The target was an HMG box domain-containing protein: MAPSTKEPKKRTVRRKKDPNAPKRALSSYMFFANATRDIVRSENPDVTFGQVGKLLGERWKALTPEEKEPFELKAKQDKERYASEKALYDATLA

The starting design was a minibinder of 66 residues: SEEALEDIKDQIIDFIEEEPDVKNEEDIPEFARSMLEPLLKETGLYSEEVLEILVRRIIDYFRSKQ

The predicted pose of the binder on its target:
């Protein structure tokens, strides 16, 4: 007798992406983190990878709204890009 | 929503995978937690339960790859 009940798939082990599917839009924080991570590592050569994450979060929290604005603009533009690419991708799946 | 949480998780995983130096499993929980907190708060999804669920999913992803 085999177990016949399967739980919904867990997202713990495997990550499968259709290579033709568009990349999801990045948040403003992620644009900031990508732009800043090399700077943080260069200024703090002795920190661990985990500590880099903490430094990035602290810097983000210290930014003024004006300093966040370029990253928020990038996130808005990327959301528009994703919406356009998603619409085309969905049309090919019919 | 679960789709939004999986998207946030995938963004952190992609960011970690772009770092050529990340090999130590023990660094990942600290990094993931520090990155997830601002993302979850930005989307209005933050709770300690959600944070820890996503941290665990990220840890498990990297354990299964290594």
């Amino acid at each position: 007798m085999a177990p016949s009940t399967k739980e919904p798939k867990k997202r713990t082990v495997r990550r499968k992406k259709d290579p033709n599917a568009p990349k999801r839009a990045l948040s403003s924080y992620m644009f900031f983190a990508n732009a800043t991570r090399d700077i943080v590592r260069s200024e703090n050569p002795d920190v661990t990878f985990g500590q880099v994450g903490k430094l990035l979060g602290e810097r983000w929290k210290a930014l003024t709204p004006e300093e966040k604005e370029p990253f928020e603009l990038k996130a808005k533009q990327d959301k528009e890009r994703y919406a356009s690419e998603k619409a085309l991708y969905d049309a090919t799946l019919a | 929503s679960e789709e939004a949480l999986e998207d946030i998780k995938d963004q952190i995983i992609d960011f970690i995978e772009e770092e050529p130096d990340v090999k130590n499993e023990e660094d990942i929980p600290e990094f993931a937690r520090s990155m997830l907190e601002p993302l979850l708060k930005e989307t209005g999804l933050y709770s300690e339960e959600v944070l820890e669920i996503l941290v665990r999913r990220i840890i498990d992803y990297f354990r299964s790859k290594q």

The site offered nonpolar surface at target Tyr29, Met30 and Phe49, beside a helix face lined by Gly50, Gly53 and Gly57. Basic target residues, including Arg24, Arg37 and Arg41, lay around it, and the binder met this surface mainly with its first two helices. All structures and binding outcomes described here came from a structure prediction model, not from measurement.

## Step 1: Positions 15 and 18

The edits were Phe15→Gln/Glu18→Trp. Binder Phe15 had rested against target Met30, Ala33, Asn34, Arg37 and Leu56, and Glu18 had formed a salt bridge with target Arg37. Predicted binding was weaker, so the starting design remained the running best. Gln15 hydrogen-bonded to target Asn34 and Arg37 but packed only against Met30, and Trp18 found no steady partner. The polar bonds probably could not replace the ring's broad packing.

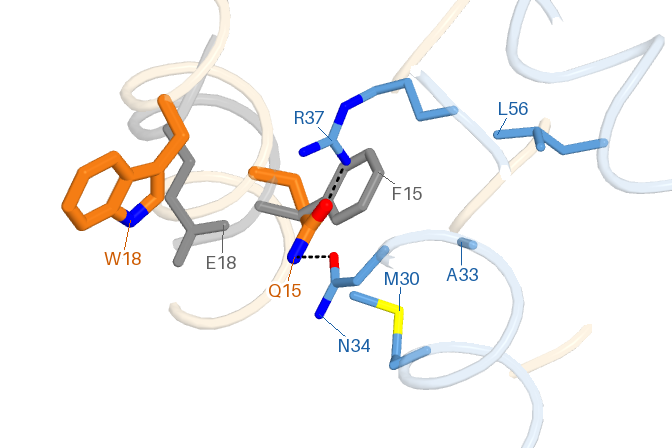
Phe15→Gln/Glu18→Trp near target Met30, Asn34 and Arg37, with old side chains gray, new ones orange and target residues blue. Dashes in these pictures mark polar contacts in a single prediction; the text counts only contacts that most of the models share.

## Step 2: Positions 6 and 35

Glu6→Asp/Met35→Gln replaced a glutamate with no steady contact and a methionine lying against target Tyr29 and Met30. Predicted binding was about the same, and the edits were not kept. Asp6 paired with target Arg15, and Gln35 hydrogen-bonded to target Tyr29 and the Gly53 backbone. Losses elsewhere, including binder Asp21's salt bridge to target Arg41, may have offset these gains.

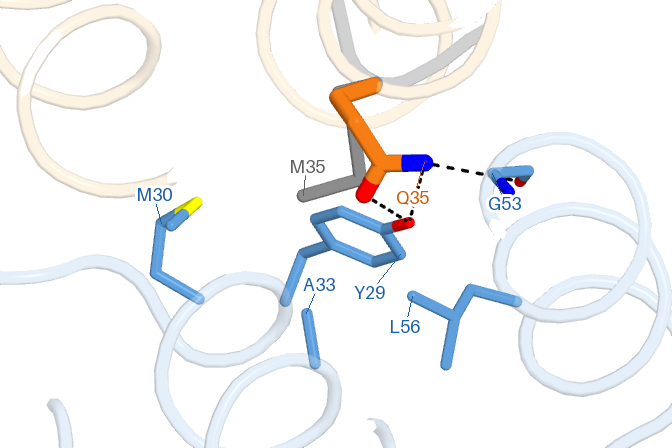
Met35→Gln beside target Tyr29, Met30 and Gly53.

## Step 3: Positions 9 and 42

Before Lys9→Asp/Glu42→His, only Glu42 of this pair had engaged the target, through a hydrogen bond to Ser28. The edits were predicted to weaken binding and were dropped. Neither new residue held a contact. Losing that bond, or an acid near a basic target, may have been the cost.

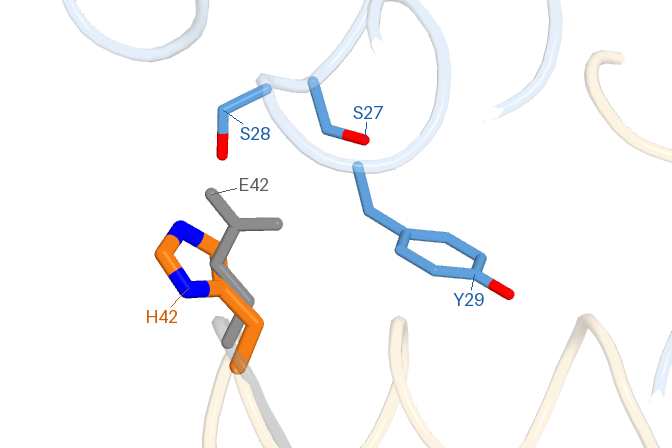
Glu42→His near target Ser27, Ser28 and Tyr29.

## Step 4: Positions 3, 11, 12 and 30

Next came Glu3→Lys/Gln11→Glu/Ile12→Glu/Glu30→Trp. On the target, Glu3 had paired with Arg24, Gln11 had bonded to the Ala25 backbone, Ile12 had touched Met30 and Glu30 had touched Gly50. By the model, this variant was less likely to bind, and it was set aside. The binder sat differently, with Trp30 against target Arg24 and Met30, and Glu12 against target Gly50. Together the edits apparently disfavored the original arrangement.

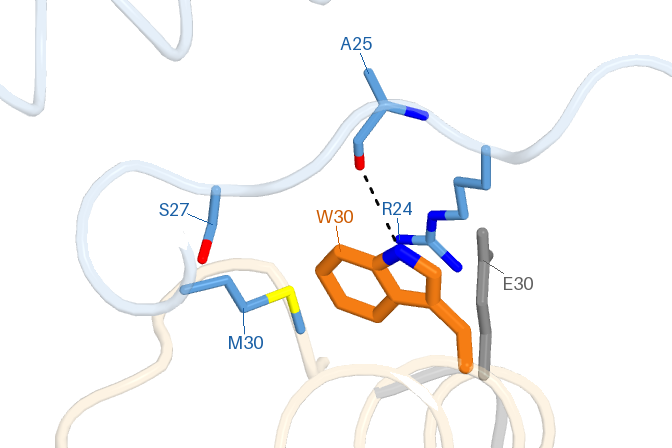
Glu30→Trp near target Arg24, Ala25 and Met30, with the old binder laid onto the new pose.

## Step 5: Positions 11, 15, 18 and 42

Gln11→Asn/Phe15→Leu/Glu18→Asp/Glu42→Asp shrank side chains that had met, in order, target Ala25 and Leu26, the patch around Ala33, Arg37 and Ser28. Predicted binding weakened, leaving the running best in place. Asn11 and Leu15 reached only target Met30, while Asp18 and Asp42 merely grazed the target. Similar chemistry with shorter reach seemed insufficient.

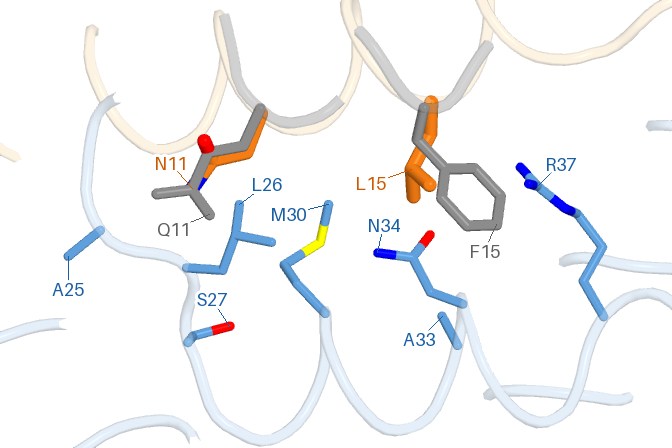
Phe15→Leu/Gln11→Asn among target Ala25, Met30, Ala33 and Arg37.

## Step 6: Positions 35, 38, 39 and 57

The edits were Met35→Gln/Pro38→Ile/Leu39→Met/Arg57→Glu. Binder Met35 and Leu39 had lain against target Tyr29 and Met30, Pro38 had met Tyr29, and Arg57 had brushed target Thr12. Predicted binding was stronger, and this design became the running best.

Gln35 again bonded to target Tyr29 and the Gly53 backbone, Ile38 covered target Tyr29 and Gly57, Met39 kept leucine's partners, and Glu57 had none. Since Gln35 had brought no net gain in step 2, it was probably not the sole cause. Replacing proline, which disrupts a helix's backbone hydrogen bonds, may have helped.

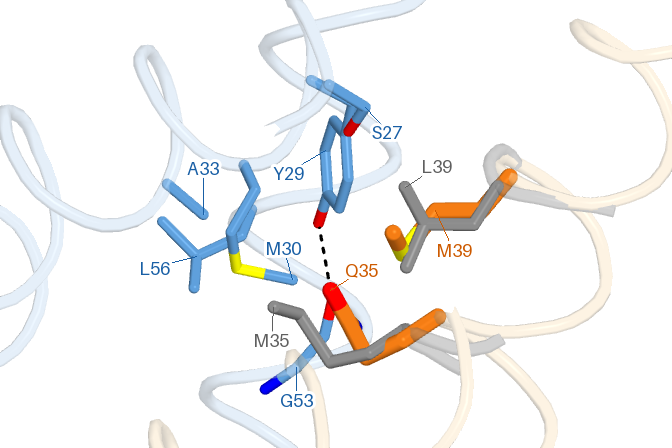
Met35→Gln/Leu39→Met beside target Tyr29, Met30 and Gly53.

## Step 7: Positions 17 and 31

Glu17→Val/Phe31→Tyr altered a glutamate without a steady partner and a ring resting on target Phe49 and Gly53. The model made this design less likely to bind, and it was discarded. Tyr31 kept both contacts and Val17 made none, although binder Glu42 left target Trp60. The contacts explained little; the added hydroxyl may have suited its nonpolar surroundings poorly.

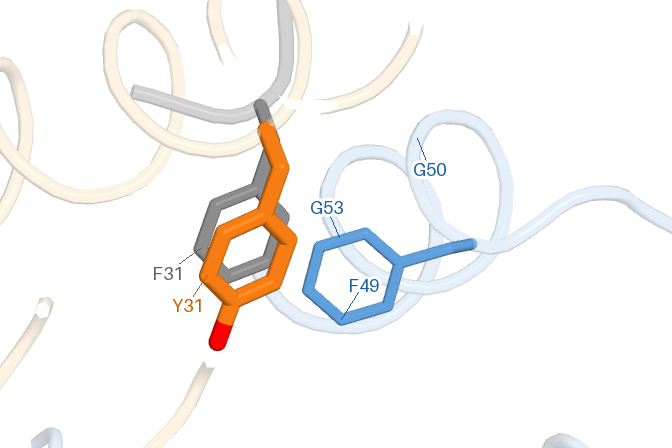
Phe31→Tyr beside target Phe49, Gly50 and Gly53.

## Step 8: Positions 19 and 30

Glu19→Asn/Glu30→Lys replaced two acids. Glu19 had formed salt bridges with target Arg37 and Arg41, and Glu30 with target Lys54. The pair was predicted to weaken binding and was not retained. Asn19 hydrogen-bonded to target Arg41 and still touched Phe49, while Lys30 only skimmed target Gly50. Giving up the arginine pairings and placing a positive charge near target Lys54 probably worsened the charge match.

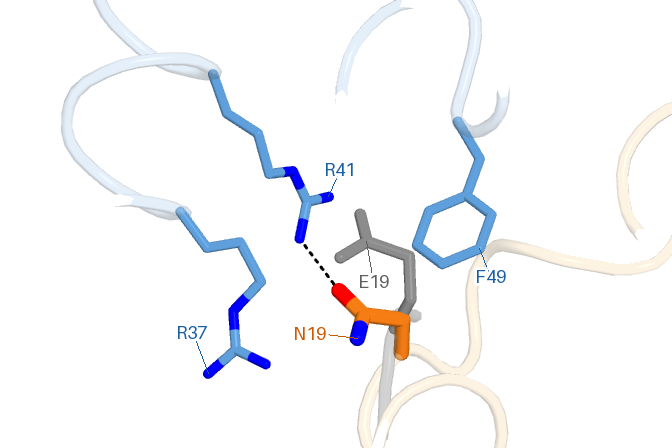
Glu19→Asn near target Arg37, Arg41 and Phe49.

## Step 9: Positions 39 and 61

In Met39→His/Tyr61→Val, the outgoing methionine had covered target Tyr29 and Met30, and the tyrosine had met target Val13. Predicted binding was far weaker, and the step 6 design stayed. His39 kept the same neighbors, but Val61 scarcely reached Val13. A polar ring on a nonpolar patch and the loss of tyrosine's bulk could each have contributed.

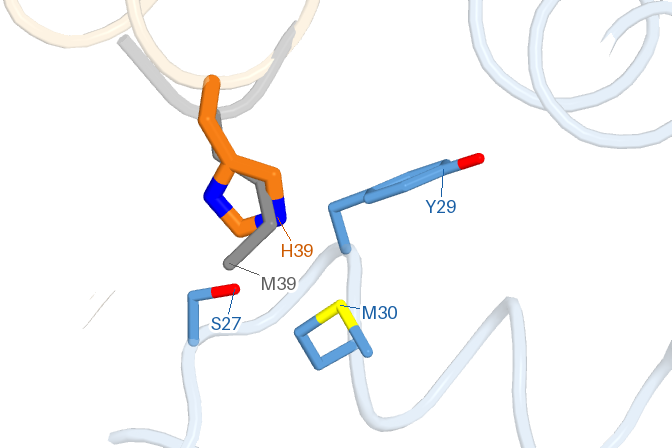
Met39→His beside target Ser27, Tyr29 and Met30.

## Step 10: Positions 5 and 7

Leu5→Pro/Asp7→Ser changed the start of the first helix, where Leu5 had no steady target contact and Asp7 had grazed target Arg24. The edits were predicted to strengthen binding and entered the running best. Pro5 stayed off the target, and Ser7 lightly touched target Arg24 and Ala25. Binder Glu19 gained packing against target Arg37, while binder Asp10 lost its salt bridge to Arg24. These contacts did not explain the gain, though helices generally tolerate proline in their first turn.

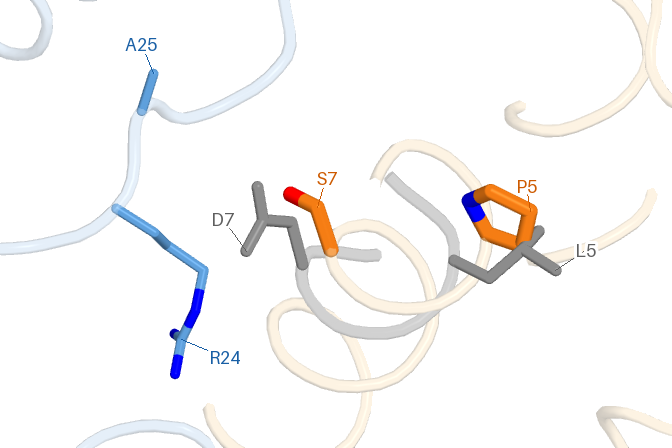
Asp7→Ser/Leu5→Pro with target Arg24 and Ala25.

## Step 11: Positions 17, 27, 35 and 38

This step combined Glu17→Ser/Asp27→Ser/Gln35→Ile/Ile38→Thr. Glu17 had lacked a steady partner, Asp27 had touched target Phe49, Gln35 had bonded to target Tyr29 and Gly53, and Ile38 had covered target Tyr29 and Gly57. By the model, the variant was far less likely to bind, and it was dropped. Ser27 bonded to the target's Gly50 backbone, but Ile35 packed without hydrogen bonds and Thr38 lost Gly57. A poorer fit around Tyr29 was a plausible cause, as was thinner coverage of Phe49.

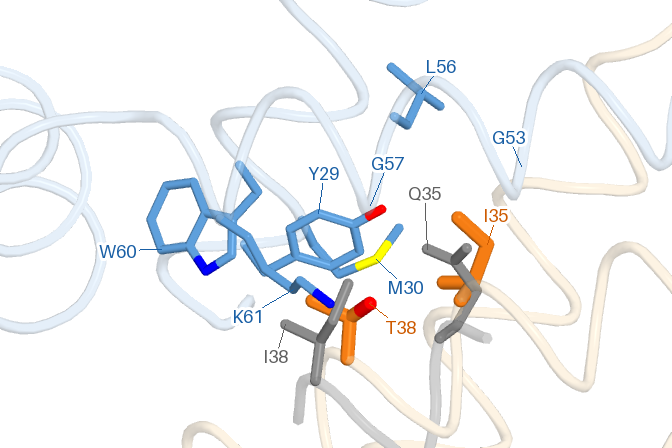
Gln35→Ile/Ile38→Thr among target Tyr29, Gly53, Gly57 and Trp60.

## Step 12: Positions 18 and 61

Glu18→Ser/Tyr61→Phe replaced a salt-bridge partner of target Arg37 and a ring then resting on target Thr12. Predicted binding hardly changed, so the step 10 design remained. Ser18 hydrogen-bonded to Arg37, and Phe61 still met Thr12. Neither the glutamate's charge nor the tyrosine's hydroxyl appeared essential.

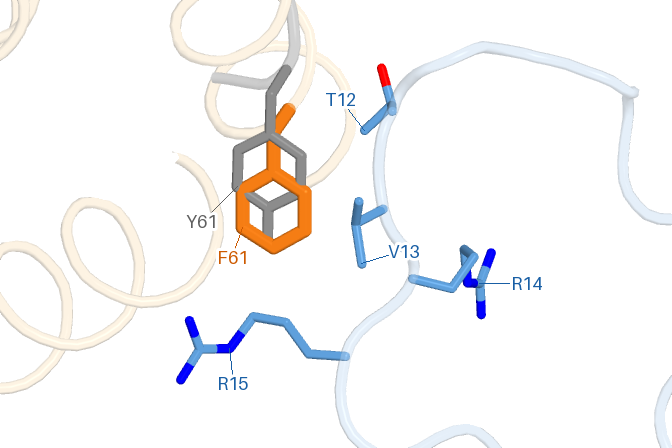
Tyr61→Phe near target Thr12, Val13 and Arg14.

## Step 13: Positions 6 and 15

Before Glu6→Gln/Phe15→Trp, Glu6 had brushed target Arg15, and Phe15 had nestled among target Met30, Ala33, Asn34, Arg37 and Phe49. Weaker predicted binding ruled the pair out. Gln6 held no contact. Trp15 reached target Leu56 but lost Asn34, Phe49 and its own backbone's bond to Arg37. Binder Gln11 also lost contacts, suggesting that the larger ring had shifted the first helix.

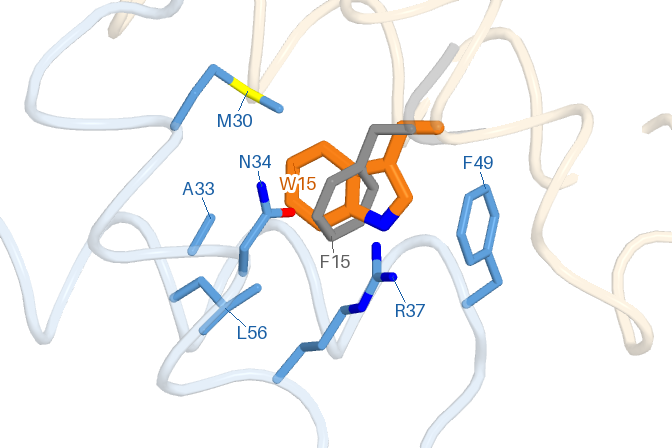
Phe15→Trp among target Met30, Arg37, Phe49 and Leu56.

## Step 14: Positions 14 and 15

Asp14→Gln/Phe15→Tyr changed the same phenylalanine and an aspartate paired with target Arg24. The design was about as likely to bind, by the model, and was not adopted. Tyr15 kept the ring's packing partners, though not the backbone bond to target Arg37. Gln14 let go of Arg24, but binder Asp10 took up that salt bridge, which may have compensated.

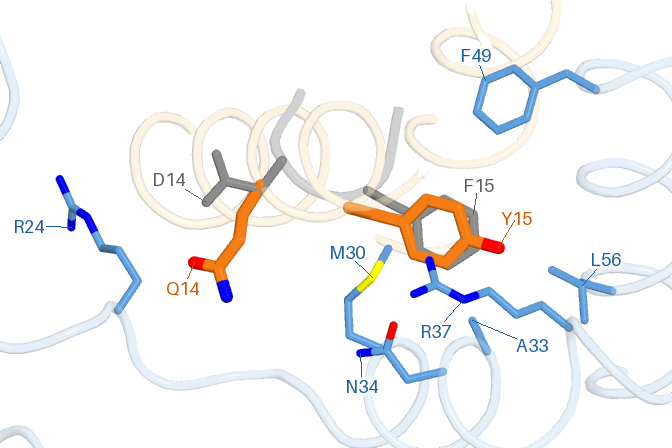
Phe15→Tyr/Asp14→Gln near target Arg24, Met30, Arg37 and Phe49.

## Step 15: Positions 31 and 35

The edits were Phe31→Trp/Gln35→Met. Phe31 had lain on target Phe49 and Gly53, and Gln35 had bonded to target Tyr29 and Gly53. Predicted binding fell sharply, and neither edit was kept. Trp31 retained its neighbors, while Met35 met target Tyr29 and Met30 without hydrogen bonds. Because methionine and glutamine had fared similarly in step 2, crowding by tryptophan seemed plausible, though the lost bonds might have mattered more in this design.

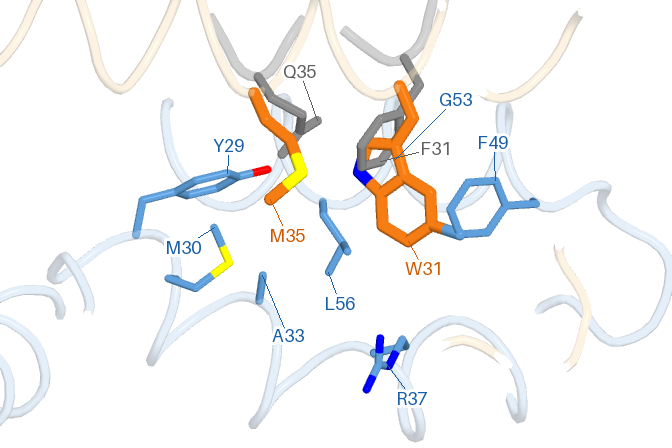
Phe31→Trp/Gln35→Met beside target Tyr29, Phe49 and Gly53.

## Step 16: Positions 30 and 34

Glu30→Ile/Ser34→Ala changed two residues facing the target's glycine-rich helix. Glu30 had touched target Gly50 and paired with Lys54, and Ser34 had skimmed target Gly53 and Lys54. Predicted binding was stronger, making this the running best. Ile30 lay against Gly50 and Ala34 against Lys54, while binder Asp27 gained hydrogen bonds to target Thr48 and the Gly50 backbone. A closer nonpolar fit, perhaps aided by alanine's preference for helices, may have outweighed the lost salt bridge.

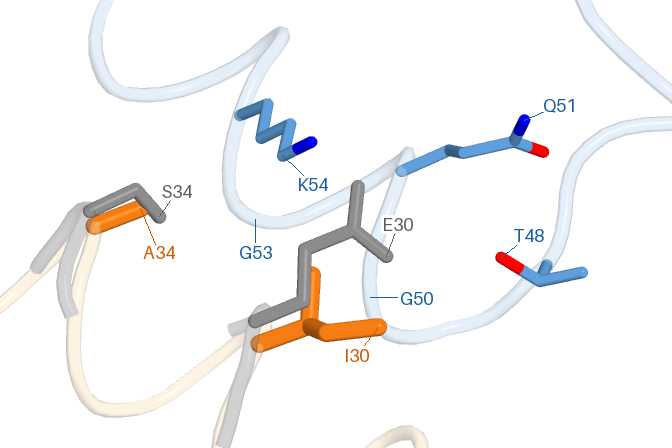
Glu30→Ile/Ser34→Ala beside target Thr48, Gly50, Gly53 and Lys54.

## The resulting design

The best design overall came from step 16: SEEAPESIKDQIIDFIEEEPDVKNEEDIPIFARAQLEIMLKETGLYSEEVLEILVREIIDYFRSKQ

It carried Met35→Gln/Pro38→Ile/Leu39→Met/Arg57→Glu, Leu5→Pro/Asp7→Ser and Glu30→Ile/Ser34→Ala. Its predicted binding was far stronger than the starting design's, and its interface was modelled with confidence.

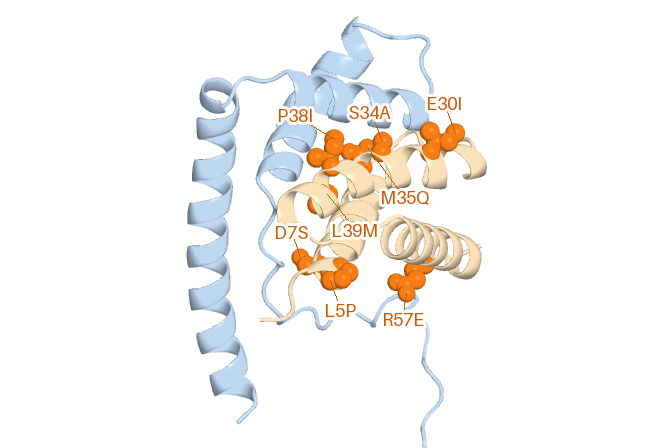
The whole final complex, with the target pale blue, the binder pale orange and side chains that differ from the start as orange spheres.

## What the predictions favored

Because edits always came in groups, preferences at single positions remained inferences. The predictions favored phenylalanine at binder position 15, against target Met30, Ala33 and Arg37, with tyrosine tolerated, and phenylalanine at 31, against target Phe49 and Gly53. Around target Tyr29 they favored a hydrogen-bonding glutamine at 35 together with nonpolar isoleucine at 38 and methionine at 39. Isoleucine at 30 and alanine at 34 suited the target's glycine-rich helix.

At the rim, the favored design used binder Gln11 to bond to the target's backbone, Glu19 to pair with target Arg37 and Arg41, Asp27 to bond to target Thr48, and an aromatic ring at 61 to cover target Val13.

The predictions argued against combinations that put glutamine, leucine or tryptophan at binder position 15, a larger ring at 31, or polar residues at 38 or 39. They likewise disfavored those that replaced Gln11, Glu19 or Glu42, or removed Gln35 once its nonpolar neighbors were in place.